Side-chain changes in a minibinder against a DUF4240 domain-containing protein

The starting design is a helical minibinder of 64 residues, modelled against a DUF4240 domain-containing protein.

Target sequence: MTTPHSDYDSTRHPDLLVWLTERQVAFERWAREAGGVDRFDFSDASLDALEDLVKESFAEPEEITAQRRSPFVQGAVWYIGETLRRRREGWAWKFEPDVTFGLLPAFYPAIPDPAYLDTPCVGAPDAKPGEHWYPLNTLRRLLATEDEFDNPIDERLVGMIEGWYDEDEEDDE

Starting binder sequence: SKLSEEQKEELEEILDQIAEAQDKGEPSRELVKKALELVDTFDDDEKEDAYRKFPVLYAALRNQ

Co-folded model of the target and the binder:
Amino acid sequence: MTTPHSDYDSTRHPDLLVWLTERQVAFERWAREAGGVDRFDFSDASLDALEDLVKESFAEPEEITAQRRSPFVQGAVWYIGETLRRRREGWAWKFEPDVTFGLLPAFYPAIPDPAYLDTPCVGAPDAKPGEHWYPLNTLRRLLATEDEFDNPIDERLVGMIEGWYDEDEEDDE
Amino acid sequence: SKLSEEQKEELEEILDQIAEAQDKGEPSRELVKKALELVDTFDDDEKEDAYRKFPVLYAALRNQ
Repeated sequence: MTTPHSDYDSTRHPDLLVWLTERQVAFERWAREAGGVDRFDFSDASLDALEDLVKESFAEPEEITAQRRSPFVQGAVWYIGETLRRRREGWAWKFEPDVTFGLLPAFYPAIPDPAYLDTPCVGAPDAKPGEHWYPLNTLRRLLATEDEFDNPIDERLVGMIEGWYDEDEEDDE
Repeated sequence: SKLSEEQKEELEEILDQIAEAQDKGEPSRELVKKALELVDTFDDDEKEDAYRKFPVLYAALRNQ
């Protein structure tokens, strides 16, 4: 297993920085095509709008994965992660491919091993493995009907981002 | 110090090429790498001027 922290800074990885620049250049057109540039201002209302559009466009989490390279999904991934970064103090975009997942398709062209979850993520400066947020998984969860324990999922995008459904850190005193 | 007119024109041209490639559905990664390599040649004051003049670089460069 590779130790990604020894010789590089995950916030400065070249593929991540290229991707972030691509998303910034693409944002105005993405937002216009998604319903209007003024509508996507990183507000709660914009998250509701994005949720509705995703649910209108896709029926199952696997469709999100299959369309992961499309401009729409790429932009949605960026929008969710950027909203998190803006709302969570100290959080940053990171290049942290997650080896704990199975055969998810490569998001970055330079990662050939399908055993990685290779999508962009955000996290706190001191985030540990398993503490990073991968917005592609947020999109997939919007379309999922049950979690891994067969519990129904009835969660709103805005609520996921605001932590309404997280385990309380206060319980860990 | 501010960006020279030559630095500004070169960066602006690359950013226009990136947007054009995206509008055509063509790859833009090598063009983006070129823009970031150019900005890496700038000193701190020039980088701040570039961020102000070209906000599309803001999120990527702020990560640094």

The binder sits mainly along the target helix containing L17 to R29. From binder helix 1, I18 and Q22 rest against target V25, and D23 forms a salt bridge with target R29. Binder S28, in the following loop, hydrogen-bonds to target E22. Helix 2 lays R29, V32, K33 and L36 around target V18, helix 4 brings V56 and A59 to target Q24, and N63 in the tail bonds to the backbone of target W93.

All structures and outcomes here are model predictions, untested by experiment. Every change is made in the binder, and each variant is built on and compared with the current lead, initially the starting design.

Is the V32T variant predicted to bind worse than the current lead?

Result: No, it is predicted to bind better. Valine in helix 2 lies against target V18 and T21; threonine keeps both and also meets target E22. Its similar shape and added hydroxyl plausibly suit this partly polar patch. Elsewhere, binder R62 is no longer close to the like-charged target R85. V32T is carried forward.

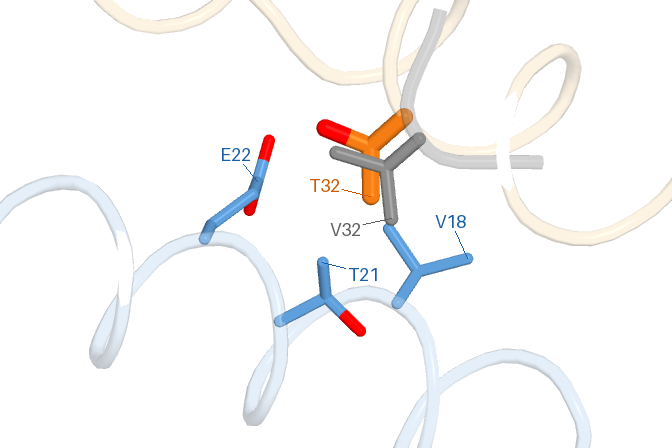
V32T beside target V18, T21 and E22, with the old side chain gray, the new one orange and target residues blue. Only one of the repeated predictions is pictured each time, with dashes for its possible hydrogen bonds; the text follows the consensus of the predictions, so the two can differ.

State whether R29F is favourable or unfavourable for predicted binding.

Result: Strongly unfavourable. In the current lead, binder R29 forms a salt bridge with target D15 and bonds through its backbone to target E22. With phenylalanine, the model cannot place the binder reliably. An uncharged ring has no way to replace the salt bridge, which may explain the loss.

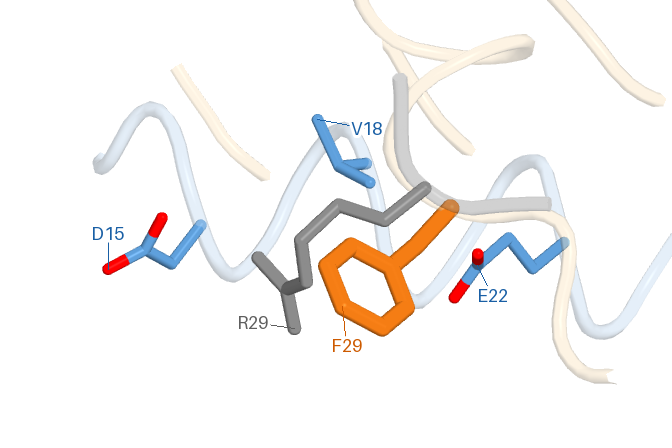
R29F overlaid on the earlier pose, with target D15, V18 and E22.

How does predicted binding shift, if at all, with N63M?

Result: It shifts sharply downward. The tail asparagine hydrogen-bonds to the backbone of target T11 and W93 while touching L20 and W93. The methionine variant has no dependable docking arrangement. Methionine offers nonpolar surface but lacks the amide, so those hydrogen bonds probably matter.

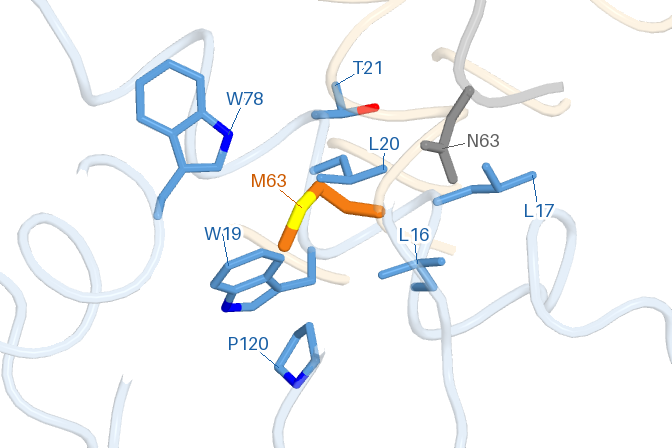
N63M overlaid on the earlier pose, near target L16, L17, L20 and W78.

Where does the R29A variant land relative to the current lead?

Result: Far below it in predicted binding, with its placement unresolved. Alanine cannot reach target D15 or pair with its charge. Since a small replacement fares as badly as a large one, loss of the arginine is a likelier cause than crowding.

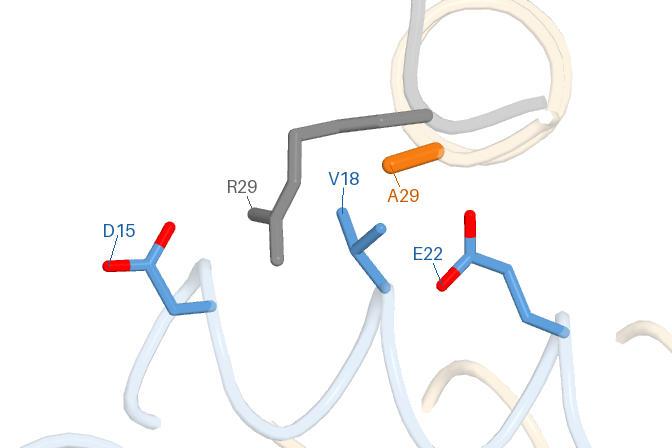
R29A overlaid on the earlier pose, with target D15, V18 and E22.

Characterise the binding outcome of D23E, S28N and A59Y together.

Result: Severely impaired predicted binding, with no convincing complex. In the lead, binder D23 pairs with target R29, S28 bonds to target E22, and A59 touches target Q24. All three replacements are larger and could disturb the fit, but their effects cannot be separated.

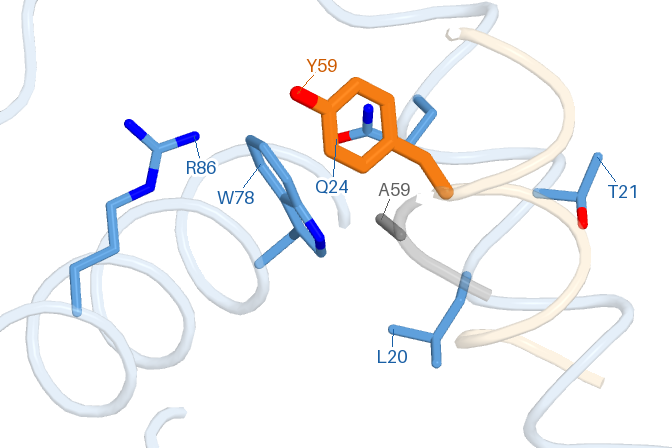
A59Y overlaid on the earlier pose, near target L20, T21, Q24 and W78.

Is the variant combining A19E, S28P and K34E an improvement over the current lead?

Result: No, it is predicted to be a large step backward, and its position on the target is uncertain. Binder A19 only grazes target V25, and K34 has no lasting contact. Proline removes the serine hydroxyl available to target E22, while the glutamates add negative charge against an acidic protein. Either could contribute.

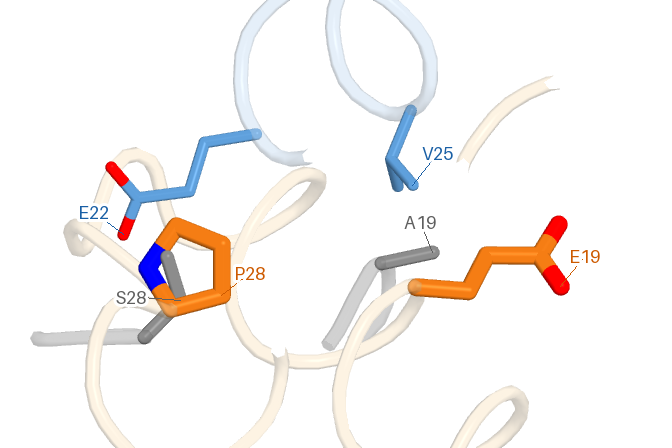
A19E and S28P overlaid on the earlier pose, with target E22 and V25.

Is the N63E variant expected to bind worse than the current lead?

Result: Yes, far worse, and no reliable complex emerges. Asparagine can donate hydrogen bonds to the target backbone at T11 and W93, whereas charged glutamate only accepts them. Like methionine, it is also longer, so both results suggest that this site prefers a short amide.

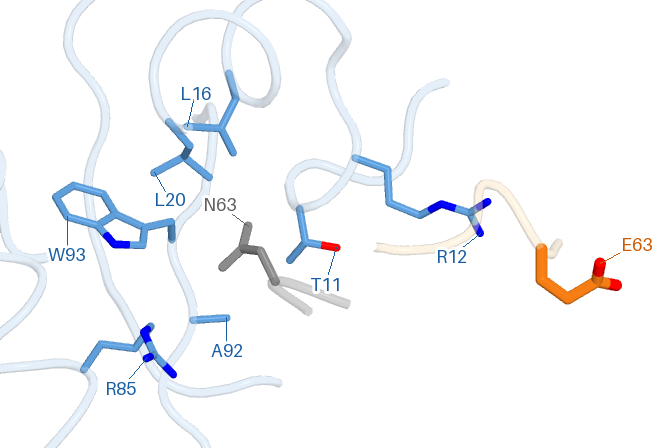
N63E overlaid on the earlier pose, near target T11, R12, R85 and W93.

State whether the combination of D23N, D40F and A59L is favourable or unfavourable for predicted binding.

Result: Strongly favourable. Binder N23 still touches target R29, though the salt bridge is gone. Position 40, previously without a steady partner, now sets a phenylalanine against target L17. Where alanine met only target Q24, L59 also reaches L20, W78, E82, R85 and W93, and its backbone bonds to Q24.

Binder Q22 trades its bonds to the target backbone for one to target R23, N63 leaves target L20, and R62 returns near target R85. Added nonpolar contact and fewer acidic side chains are plausible reasons for the gain, but no single change can be credited. All three are carried forward.

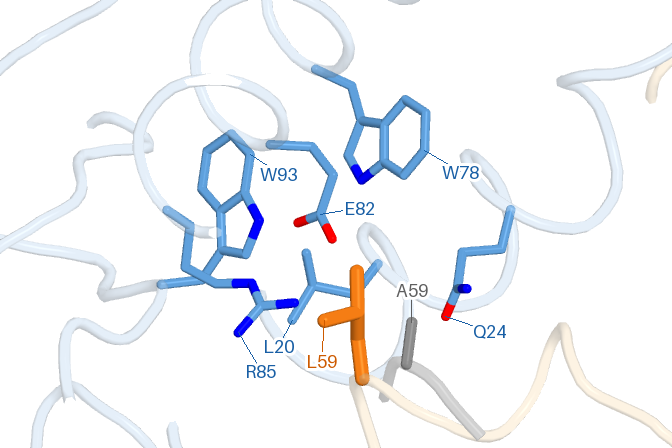
A59L among target L20, Q24, W78, E82, R85 and W93.

How does predicted binding shift, if at all, with R29Q?

Result: It shifts steeply downward. Binder Q29 makes a backbone hydrogen bond to target E22 but no salt bridge with D15. The binder moves, and L59 loses its contacts with target L20 and W78 and its bond to Q24. Even a long polar substitute falls short, pointing again to arginine's charge and reach.

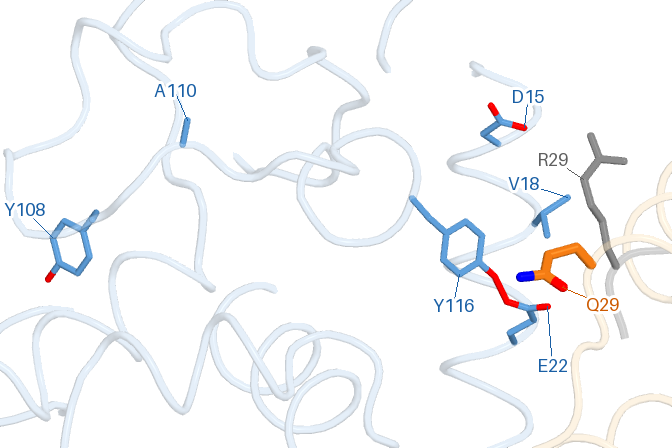
R29Q with target D15, V18, E22 and Y116.

Where does the L36D variant land relative to the current lead?

Result: Far below it in predicted binding, without a trustworthy placement. Leucine in helix 2 covers target L17 and V18. Aspartate would put a charge against these nonpolar side chains, probably giving up contact with water and gaining no partner in return.

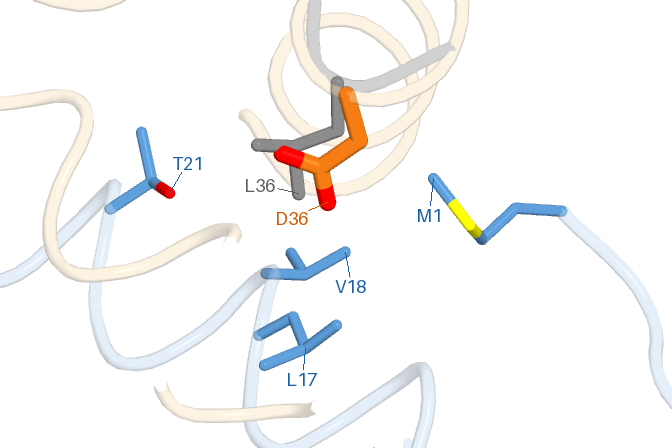
L36D overlaid on the earlier pose, near target L17, V18 and T21.

Characterise the binding outcome of S28I.

Result: Greatly impaired predicted binding; the docking is unresolved. Isoleucine cannot make serine's hydrogen bond to target E22, and it adds branched bulk to the loop. This change alone is costly, so replacing serine may also have hurt the combinations containing S28N and S28P.

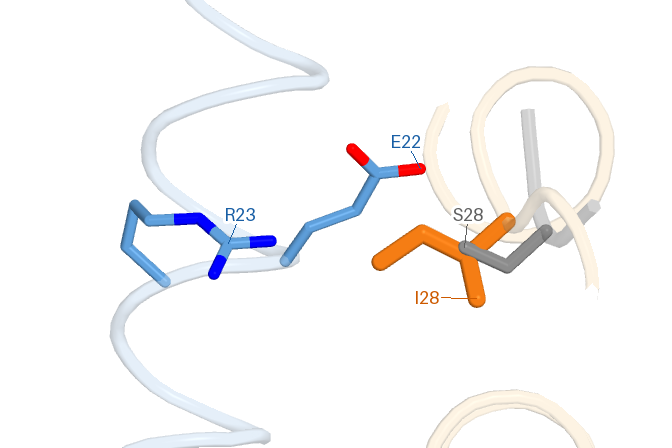
S28I overlaid on the earlier pose, with target E22 and R23.

Is the A60F variant an improvement over the current lead?

Result: No, the prediction is a large step backward. Alanine in helix 4 only brushes target L17 and T21, yet the phenylalanine variant cannot be positioned with any certainty. Light contact need not mean spare room, and the ring may be too big for the gap.

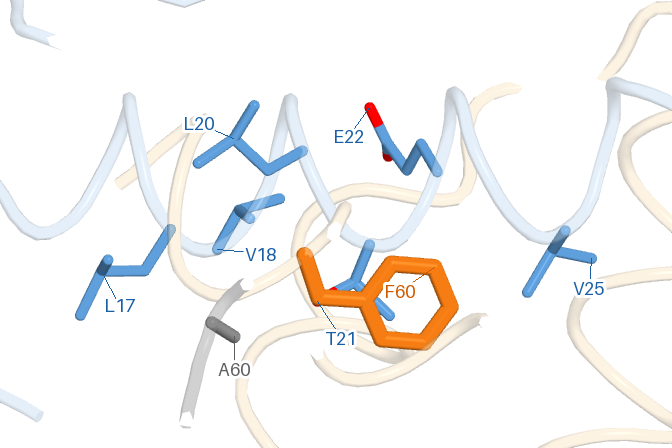
A60F overlaid on the earlier pose, near target L17, L20 and T21.

Is the A60Q variant predicted to bind worse than the current lead?

Result: Yes, much worse. Glutamine does more locally than alanine, bonding to the backbone of target T11 and W93 and lying against L17 and L20. However, binder L59 loses its hold on target L20 and W78 and its bond to Q24. Together with A60F, this suggests that a larger residue here disrupts the surrounding fit.

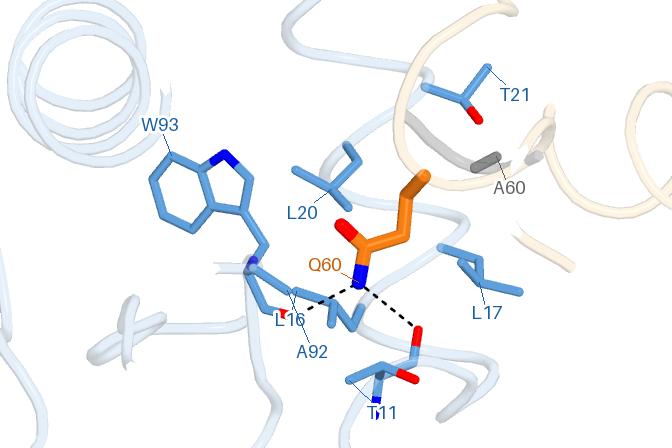
A60Q near target T11, L17, L20 and W93.

State whether Q22M, L36A and V56L together are favourable or unfavourable for predicted binding.

Result: Very unfavourable, with no dependable complex. Methionine cannot keep binder Q22's hydrogen bond to target R23, alanine offers less cover for target L17 and V18, and leucine reshapes the contact with target Q24 and V25. Any of these could be responsible.

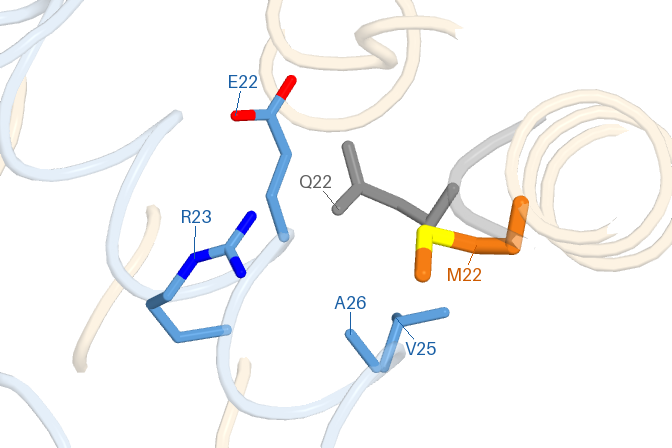
Q22M overlaid on the earlier pose, with target E22, R23, V25 and A26.

How does predicted binding shift, if at all, with E37N?

Result: It shifts far downward. Neither residue at this helix 2 position has a steady target contact, yet the binder moves and its Q22 loses the bond to target R23. Local contacts do not explain this. Asparagine's weaker preference for helices is one possibility.

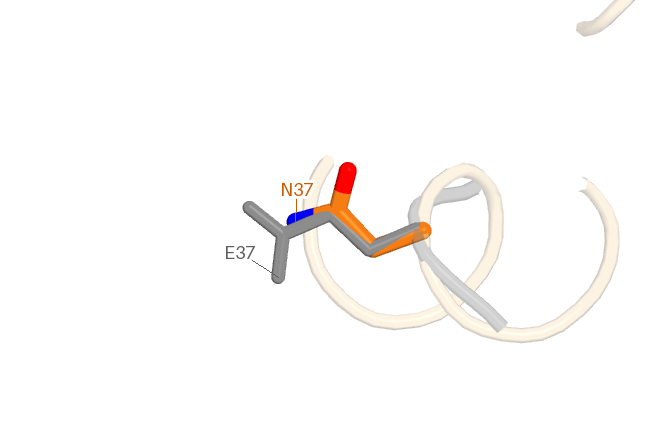
E37N with the old binder overlaid on the new pose and no target residue close enough to draw.

Where does the Q64P variant land relative to the current lead?

Result: Above it in predicted binding. The terminal glutamine bonds through its backbone to target R12, while proline instead rests on target T11. Binder L61 now makes a backbone bond to R12, and A60 settles against target L20 and T21. In exchange, F40 leaves target L17, and L59 loses L20 and its bond to Q24. Proline's restricted backbone may help seat the tail. Q64P is carried forward.

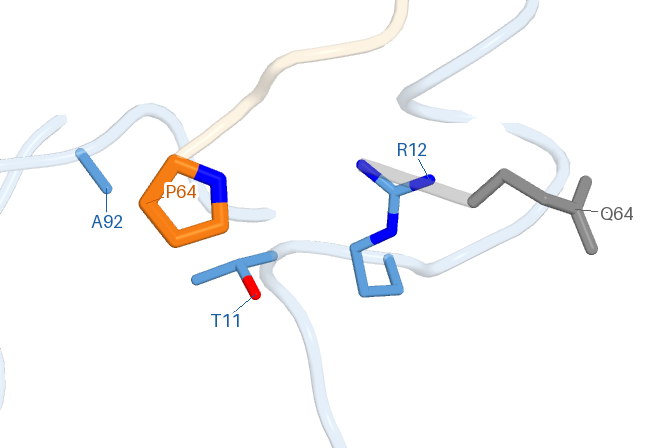
Q64P near target T11, R12 and A92, with the old binder overlaid on the new pose.

Characterise the binding outcome of L36Y.

Result: Heavily impaired predicted binding, with the placement in doubt. Binder L36 now touches target L17, V18 and T21, and tyrosine's rigid ring and hydroxyl may not fit among them. Read alongside L36D, this suggests a need for a medium-sized nonpolar side chain.

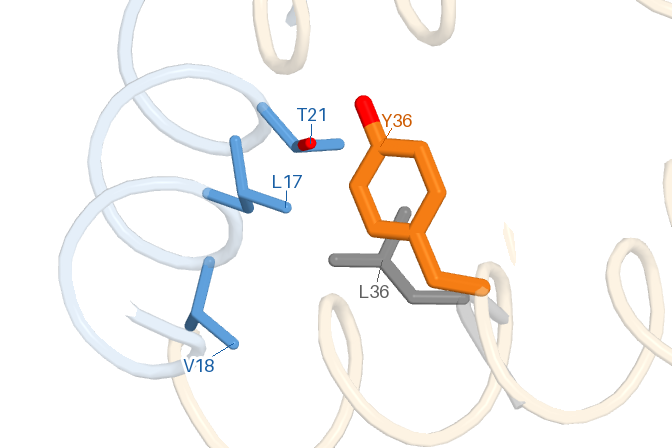
L36Y overlaid on the earlier pose, with target L17, V18 and T21.

Is the L61D variant an improvement over the current lead?

Result: No, it is predicted to be a major step backward. Aspartate gains a salt bridge with target R12, and binder R62 moves clear of target R85. But leucine's contact with target L17 disappears, as do the backbone bonds from binder positions 61 and 63 to R12. The new charge pair apparently cannot make up for these losses.

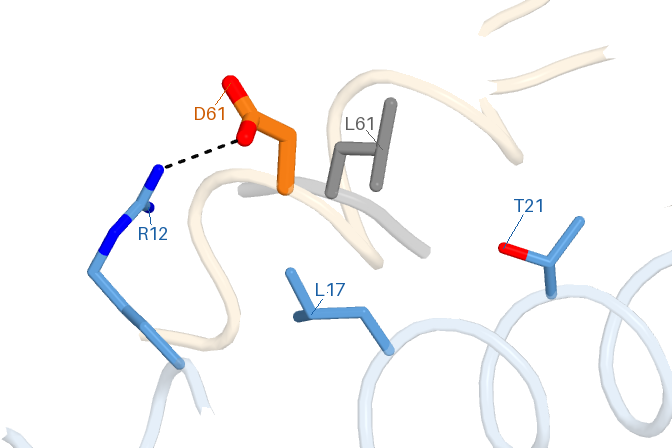
L61D with target R12, L17 and T21.

Is the variant combining E20F, K33H and L61I expected to bind worse than the current lead?

Result: Yes, far worse, and its docking is uncertain. Binder E20 only skims target R29, and K33 skims target D15 and V18, though both lose charges that complement those surroundings. Isoleucine branches nearer the backbone than leucine and could unsettle position 61's contacts with target R12 and L17. The individual effects remain unknown.

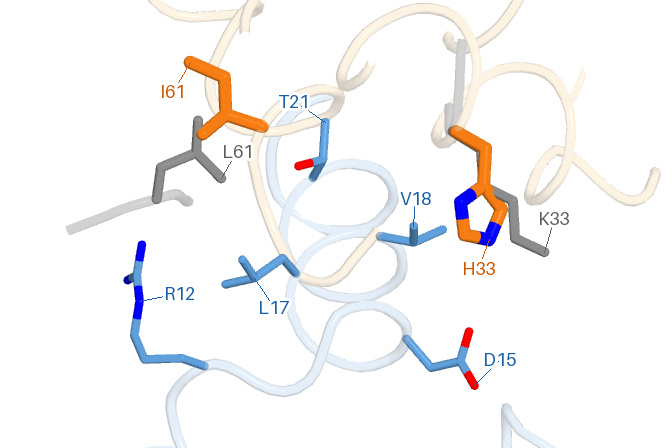
L61I and K33H overlaid on the earlier pose, near target R12, D15, L17 and V18.

The best design overall is the Q64P variant, which also carries V32T, D23N, D40F and A59L. It is predicted to bind far better than the starting design, and its interface is modelled with confidence.

Final binder sequence: SKLSEEQKEELEEILDQIAEAQNKGEPSRELTKKALELVFTFDDDEKEDAYRKFPVLYLALRNP

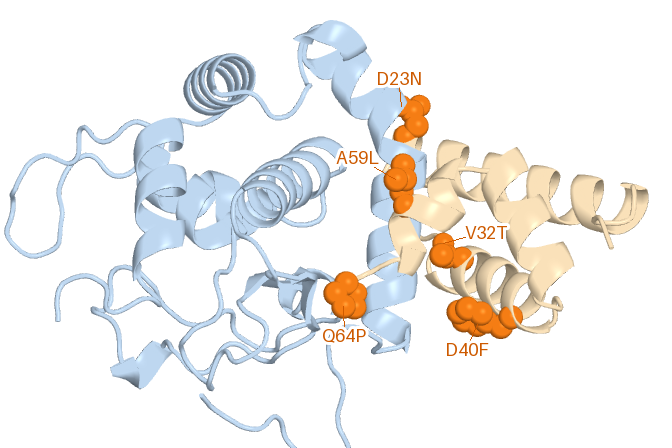
The whole final complex, with the target pale blue, the binder pale orange and side chains that differ from the start as orange spheres.

The predictions favour a binder that covers the nonpolar face of the target helix and anchors its edges with specific polar contacts. At binder positions 28 and 29, they favour serine bonding to target E22 and arginine pairing with target D15. Leucines at 36 and 61 cover target L17, threonine at 32 suits target V18, T21 and E22, and a small alanine at 60 fits against target L20, T21 and Q24. In the tail, they favour asparagine at 63 for the backbone of target T11 and W93, followed by proline against T11.

Binder I18, Q22 and V56 complete the interface along target E22 to A26, though none is tested alone. N23, F40 and L59 are supported only as a group, and F40 has no steady target contact in the final model.

The predictions argue against removing the polar anchors at 28, 29 and 63, enlarging 36 or 60, or replacing either leucine beside target L17 with a charged residue. A new hydrogen bond or salt bridge can come with weaker predicted binding when established contacts are lost, and even a position away from the target, such as E37, may not be free to change.